# Fitting a helical minibinder to HPr

An arginine stands out on one helix of the phosphocarrier protein HPr from Peptococcaceae, a long, positively charged side chain beside a patch of alanines and leucines. That surface is the target of the 74-residue minibinder examined here.

Target sequence: MEREIIIKNRSGLHARPAAKLVAFAKGFAEKITLSKGEKSAPATSLLAILGLGISQGDKVKVAVEGEEAEQVLDQFAQFAEQLAQEEAR

Starting binder: SSELKSELRRELERKARELRREAQEVVDEIIELKEEAEEDGSEEIERKIDRKLDELDRVVDSLRRVERKIEALQ

Predicted complex (target, then binder):
Amino acid sequence: MEREIIIKNRSGLHARPAAKLVAFAKGFAEKITLSKGEKSAPATSLLAILGLGISQGDKVKVAVEGEEAEQVLDQFAQFAEQLAQEEAR
Amino acid sequence: SSELKSELRRELERKARELRREAQEVVDEIIELKEEAEEDGSEEIERKIDRKLDELDRVVDSLRRVERKIEALQ
């Protein structure tokens, strides 16, 4: 199951928000994959995520495999929005 | 010279591997602290997490600089 989200963090997915995302993703049994263009990264790998080069405003495809994929996608998208709101403060 | 570029690239690649290892170690520490914060949401644990995130920023910035130098040699 897939969903496109827009990364709103002023820093994009730089080390700090990326690390928070990794920690969040590790709490799920489902496999979460982030993609930008032709590149993809497991949401549990900091270095792979950083290699995607995600900037503010980029569209990122979030793919979830597993039984609860829709629920995991909802939670992931909500968490990504929270990261942007925290950075904006 | 080509030989000097090869030696410099090798040294930079070694440095990059060290920084990647450090970044992973810092991330692992952050994950451990966040698990602790779930059981004890003290302000002290949250400050430790914040300091580790700052450390991660510095390590990743250093890694980025080394990676750019390697790219410039190609």
């Amino acid at each position: 199951m897939e969903r496109e989200i827009i990364i709103k963090n002023r820093s994009g997915l730089h080390a700090r928000p990326a690390a928070k995302l990794v920690a969040f993703a590790k709490g799920f049994a489902e496999k979460i994959t982030l993609s930008k263009g032709e590149k993809s990264a497991p949401a549990t790998s900091l270095l792979a995520i950083l290699g995607l080069g995600i900037s503010q405003g980029d569209k990122v495809k979030v793919a979830v495999e597993g039984e609860e994929a829709e629920q995991v996608l909802d939670q992931f998208a909500q968490f990504a929005e929270q990261l942007a709101q925290e950075e904006a403060r | 010279s080509s030989e000097l570029k090869s030696e410099l690239r090798r040294e930079l690649e070694r440095k990059a591997r060290e920084l990647r290892r450090e970044a992973q170690e810092v991330v692992d520490e952050i994950i451990e602290l966040k698990e602790e914060a779930e059981e004890d949401g003290s302000e002290e644990i949250e400050r430790k997490i914040d300091r580790k995130l700052d450390e991660l920023d510095r390590v990743v910035d250093s890694l980025r600089r080394v990676e750019r130098k390697i790219e410039a040699l190609q």

All structures and binding effects described here come from computation, and none from measurement.

In the starting model, the binder's second helix meets the arginine, target R16, with salt bridges from D50 and D54, while D57 hydrogen-bonds to its backbone. Binder L53, L56 and V60 form a nonpolar stripe along the same helix, and R64 reaches the backbone of target L50. The binder's first helix adds contacts through R20, V27, I31 and K34. Each variant is made from the current lead, the best design so far, and compared with it. Replacements always refer to the binder.

## 1. V60A

V60A, in the second helix, is predicted to strengthen binding. The valine touches target A15 and L50, whereas alanine keeps only L50, and the binder settles into a shifted position. Binder L53 now reaches target A15, binder L56 reaches target L50, and binder A23 meets target L47. In exchange, binder R20, V27 and I31 lose packing. The smaller side chain plausibly lets its neighbors seat better, and this variant becomes the current lead.

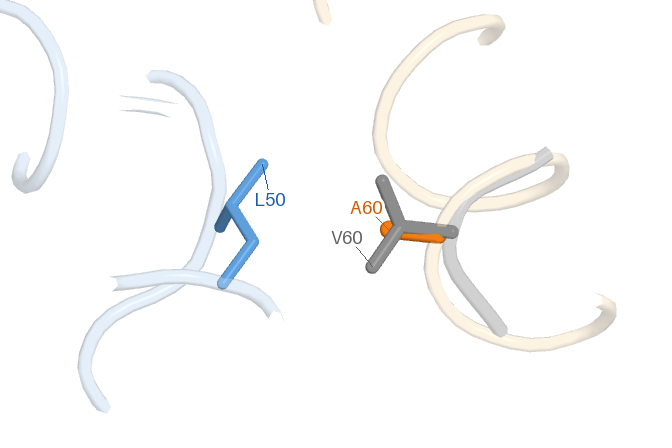
V60A beside target L50, with the old binder laid onto the new pose, the old side chain in gray, the new one in orange and the target in blue. These views use one predicted model apiece and draw its polar contacts as dashes; the discussion ignores those that don't recur across predictions.

## 2. K34E, L53N and D57E

The combination of K34E, L53N and D57E is strongly disfavored by the calculation. In the current lead, binder K34 only grazes target A19, but L53 rests against target A15 and R16, and D57 hydrogen-bonds to the backbone of target A15. The variant has no reliable bound arrangement. Losing a nonpolar side chain or lengthening a well-placed acid could each do harm, though the effects cannot be separated.

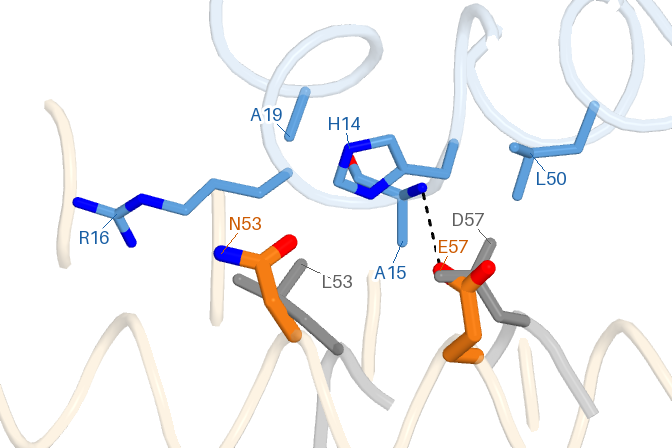
L53N and D57E with target H14, A15, R16, A19 and L50.

## 3. L53K

L53K alone is predicted to weaken binding greatly. Leucine offers a nonpolar surface to target A15 and R16, and with lysine there the model cannot place the binder with confidence. A likely reason is that lysine fills this space poorly while bringing a positive charge close to the arginine.

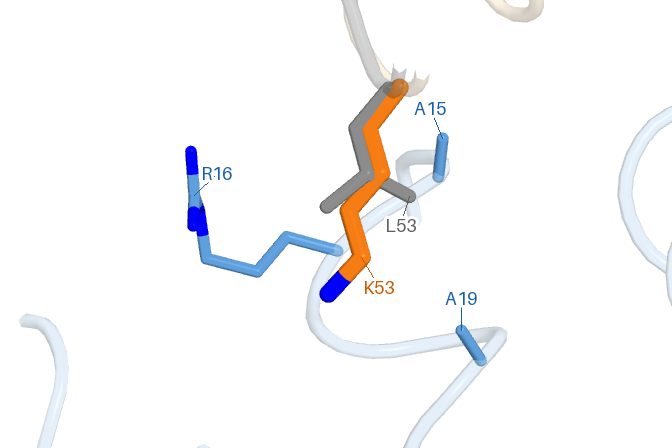
L53K laid onto the earlier design's pose, near target A15, R16 and A19.

## 4. E7P

E7P leaves predicted binding about the same. This position lies early in the binder's first helix, where neither glutamate nor proline makes a lasting contact with the target. Proline usually disrupts helices, but any disturbance here may be too remote to matter. The current lead keeps its glutamate.

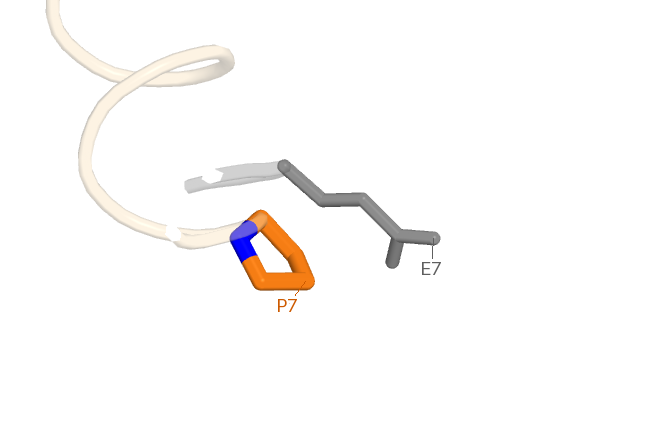
E7P, with no target residue near enough to be drawn.

## 5. L53F, D57Y and A60V

A variant carrying L53F, D57Y and A60V is expected to be a much weaker binder. The replaced residues cover target A15, R16 and L50, and no dependable complex emerges without them. Two aromatic rings may crowd the surface around target A15, and tyrosine removes the carboxylate that bonds to its backbone. A60V also reverses the earlier gain, so there are several possible culprits.

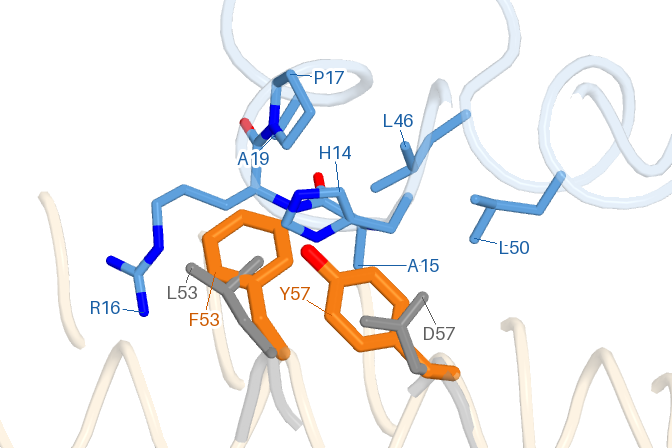
D57Y and L53F laid onto the earlier design's pose, with target H14, A15, R16, P17, A19, L46 and L50.

## 6. D50W

The calculation strongly disfavors D50W. Aspartate forms a salt bridge with target R16, while tryptophan simply lies against it. Farther along the helix, binder L56 loses target A15 and binder R64 loses target G51. Aromatic rings can stack well with arginine, but here that appears to be a poor substitute for an opposite charge.

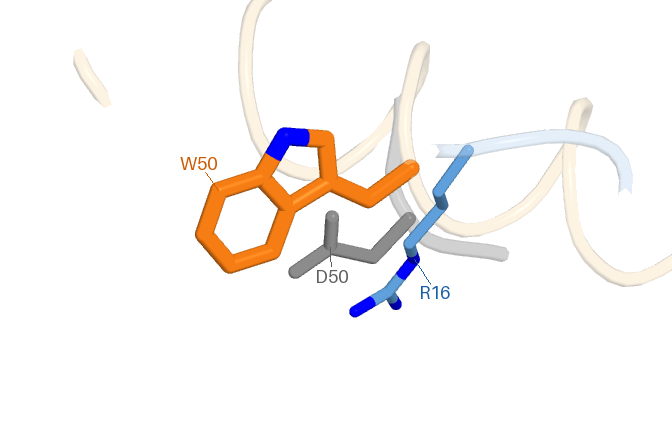
D50W next to target R16.

## 7. L56I

L56I is predicted to weaken binding sharply. Binder L56 sits in the middle of the nonpolar patch, touching target A15, L46 and L50, and the isoleucine variant cannot be positioned reliably. The two side chains have the same atoms, but isoleucine branches closer to the backbone. This suggests that shape matters here as well as hydrophobicity.

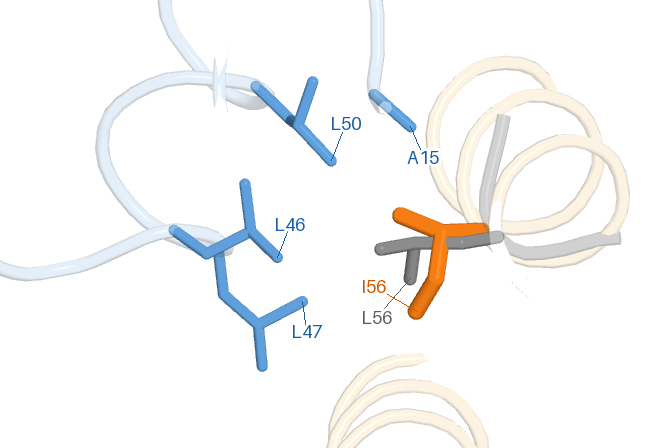
L56I laid onto the earlier design's pose, among target A15, L46, L47 and L50.

## 8. L56R

L56R, at the same position, is heavily disfavored by the calculation. Leucine's contacts with target A15, L46 and L50 give way to an uncertain placement of the whole binder. Burying a long, charged side chain among these nonpolar residues is probably costly, since they cannot replace the water it must shed.

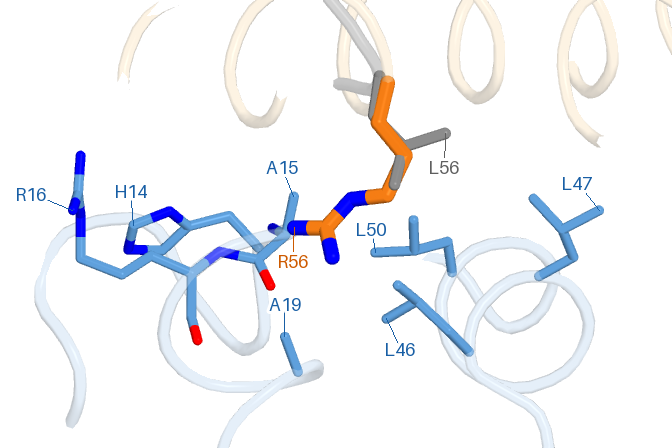
L56R laid onto the earlier design's pose, with target H14, A15, R16, A19, L46, L47 and L50.

## 9. I31F, E35D and E71K

Together, I31F, E35D and E71K are predicted to strengthen binding. Binder I31 has no persistent contact in the current lead, but phenylalanine reaches from the first helix to target V22 and L46, and binder V27 regains target L46. Binder position 35 stays off the interface, while position 71 gives up a marginal contact with target K39. The ring's added nonpolar packing is the likeliest explanation, although it is not tested alone. All three replacements are carried forward.

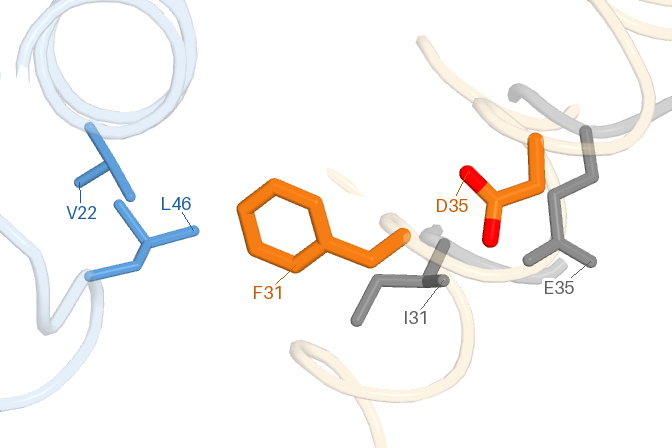
I31F and E35D, with target V22 and L46.

## 10. K5N, R20A and A23G

The variant with K5N, R20A and A23G, all in the first helix, is expected to be a stronger binder. Binder position 5 makes no stable contact, position 20 just brushes target L47 before and after, and glycine at 23 retains only a trace of alanine's contact with that leucine. These contacts do not explain the gain. The variant becomes the current lead.

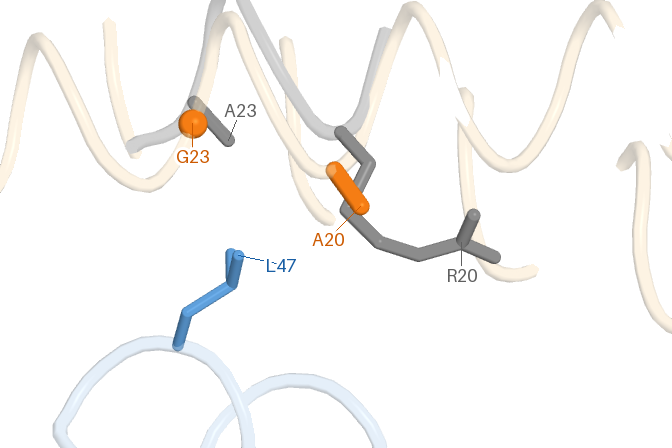
A23G and R20A near target L47.

## 11. V27D, L56W and E67D

Combining V27D, L56W and E67D is predicted to weaken binding severely. In the current lead, binder V27 touches target L46 and L47, binder L56 nestles among target A15, L46 and L50, and binder E67 forms a salt bridge with target K39. The variant yields no trustworthy complex. A charge beside leucines, an oversized central ring and a shorter reach to the lysine could all contribute.

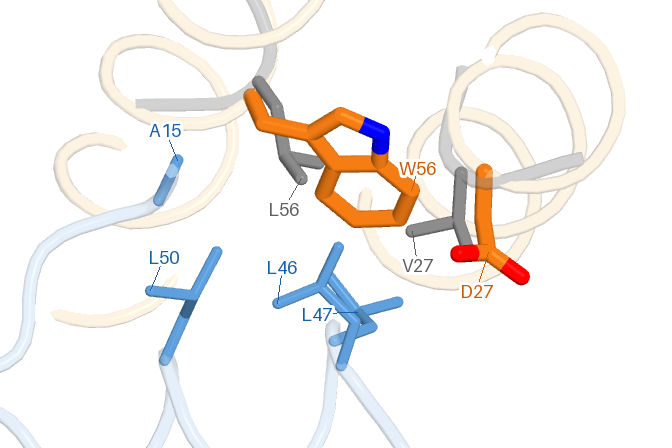
L56W and V27D laid onto the earlier design's pose, with target A15, L46, L47 and L50.

## 12. V27S

With V27S, the design is expected to bind about as well as the current lead. Serine keeps valine's contact with target L46 but lets go of L47. Meanwhile, binder F31 picks up target A19 and binder L56 loses target A15. The position seems to tolerate a small, neutral polar group, but the current lead retains valine.

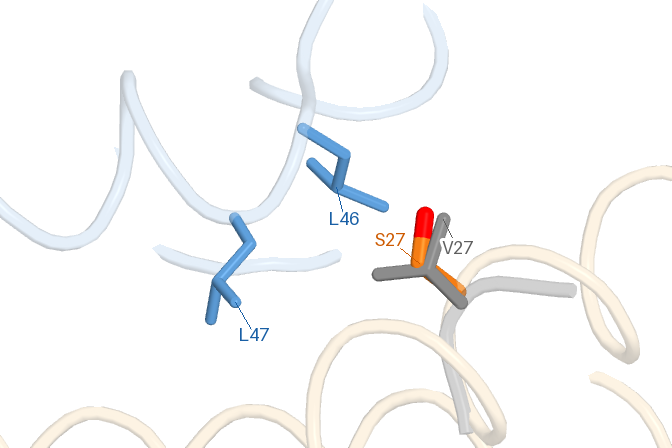
V27S beside target L46 and L47.

## 13. L56I, A60I and E67T

The trio of L56I, A60I and E67T is disfavored by the calculation. The binder shifts, so that its I56 touches target A15 and A19 and leaves L46 and L50, while its I60 spans target A15 and L50. Threonine loses the salt bridge to target K39. Binder Q24 gains hydrogen bonds to the backbone of target T44 and L46, and binder A20 meets target L47. However, binder F31 loses target V22 and L46, and binder L53 loses target A15. The new contacts apparently fail to repay the lost ones.

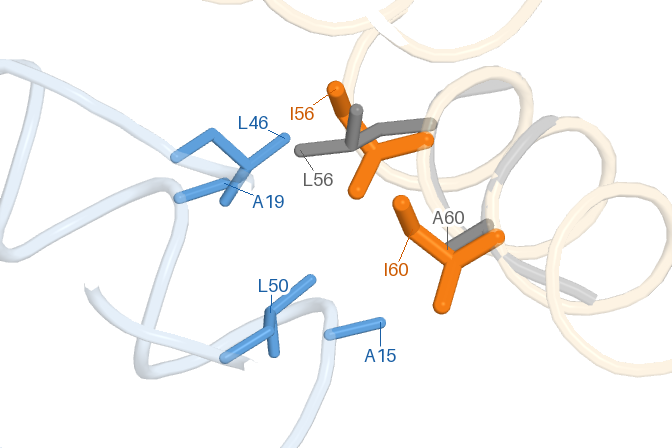
L56I and A60I with target A15, A19, L46 and L50, the old binder laid onto the new pose.

## 14. G23A, D50N and R64M

G23A, D50N and R64M give what is expected to be a far weaker binder. Alanine restores packing against target L47, but asparagine reduces the salt bridge with target R16 to a hydrogen bond. Binder R64 bonds to the backbone of target L50 and lies against G51 and G53, of which methionine keeps only G51. Either lost polar interaction could account for the decline.

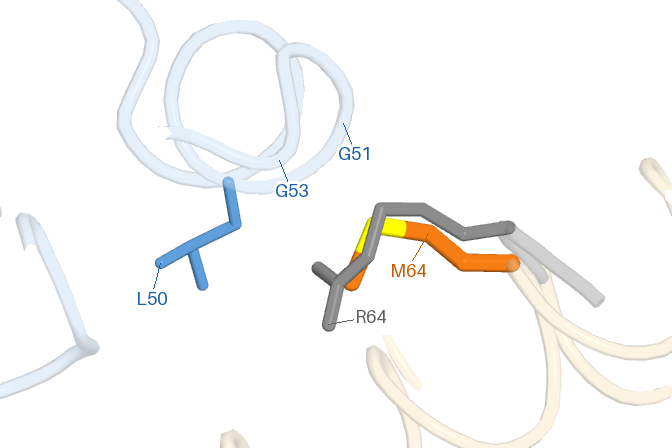
R64M with target L50, G51 and G53.

## 15. L53K

L53K, now made in the updated lead, is strongly disfavored by the calculation. The binder adopts a different pose, in which lysine has no consistent partner in place of leucine's contacts with target A15 and R16. Seeing this penalty in two backgrounds supports the inference that a positive charge suits this spot poorly.

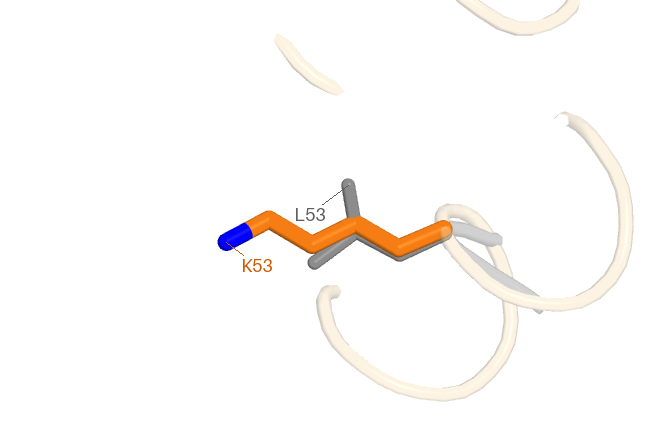
L53K with the old binder laid onto the new pose and no target residue close enough to be drawn.

## 16. D57S, A60K and E67P

D57S, A60K and E67P are together predicted to weaken binding by a wide margin. The original residues engage the backbone of target A15, the side chain of L50 and the charge of K39, respectively, and the variant finds no convincing fit. Serine may be too short, lysine too large and charged, and proline disruptive to the second helix, but their shares are unknown.

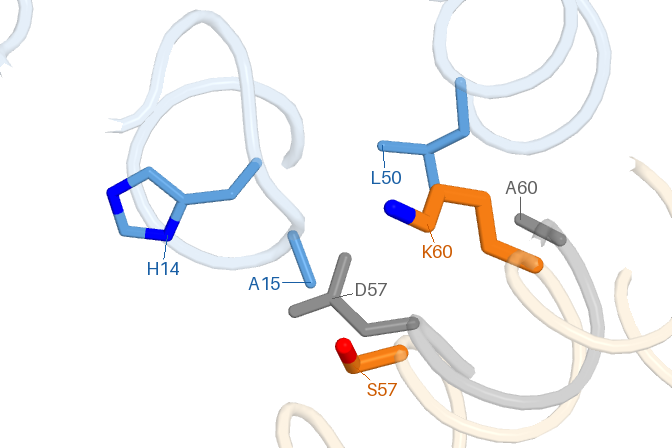
D57S and A60K with target H14, A15 and L50.

## 17. Q24S, L53Q and R64Y

The calculation heavily disfavors the set of Q24S, L53Q and R64Y. Binder Q24 only skims target L47, whereas binder L53 covers target A15 and R16, and binder R64 holds the backbone of target L50. The variant's placement is too uncertain to assign contacts. Added polarity at 53 and the loss of arginine's flexible hydrogen-bond donor at 64 are the more plausible causes.

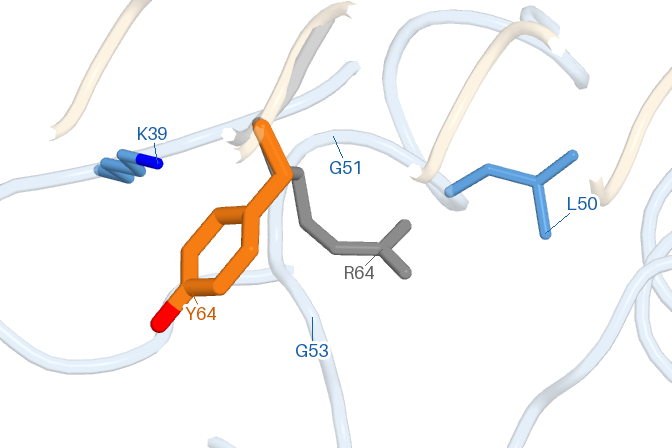
R64Y laid onto the earlier design's pose, with target K39, L50, G51 and G53.

## 18. F31M, D50Y and L53H

With F31M, D50Y and L53H, the variant is expected to be a much weaker binder. Methionine loses the ring's contacts with target V22 and L46, and tyrosine exchanges the salt bridge to target R16 for simple packing. Histidine still touches target A15 and R16, though it is more polar than leucine. The result echoes D50W, but cannot be assigned to one replacement.

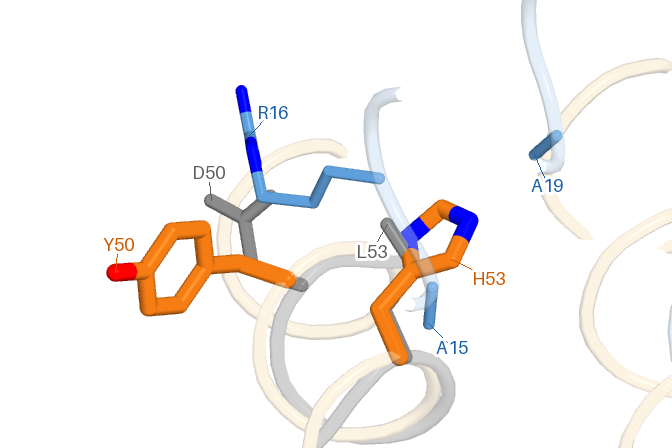
L53H and D50Y with target A15, R16 and A19.

## What this target wants from a binder

The best design is variant 10, which carries K5N, R20A, A23G, I31F, E35D, V60A and E71K. It is predicted to bind much more strongly than the starting design, and its interface is modelled with confidence.

Final binder: SSELNSELRRELERKARELAREGQEVVDEIFELKDEAEEDGSEEIERKIDRKLDELDRVADSLRRVERKIKALQ

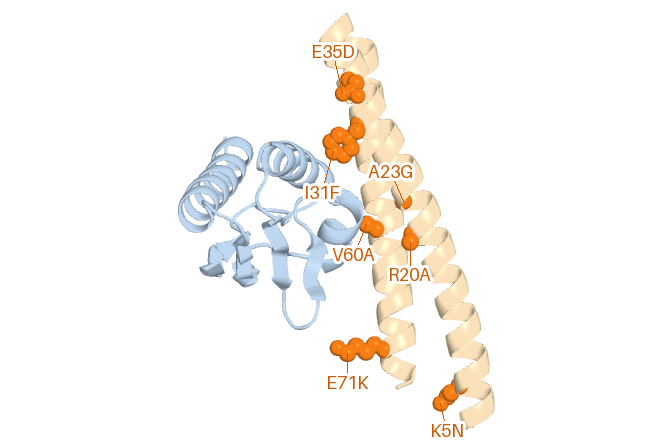
The whole final complex, with the target in pale blue, the binder in pale orange and side chains that differ from the start as orange spheres.

The predictions favor a closely fitted nonpolar stripe on the binder's second helix: leucine at 53 against target A15 and R16, leucine at 56 among target A15, L46 and L50, and a small alanine at 60 over target L50. On the first helix, the favored design has phenylalanine at 31 reaching target V22 and L46, while position 27 accepts valine or serine.

Polar contacts flank that stripe. Binder D50 pairs with target R16, binder D57 and R64 bond to the target backbone at A15 and L50, and binder E67 pairs with target K39. Of these, only D50 is replaced on its own, so the case for the others is less direct.

The calculations argue against positive charge at binder positions 53 and 56, against isoleucine at 56, and against trading the acid at 50 for an aromatic ring. They favor keeping the central leucines and the charge partner for target R16 intact, and leave more room for change along the first helix.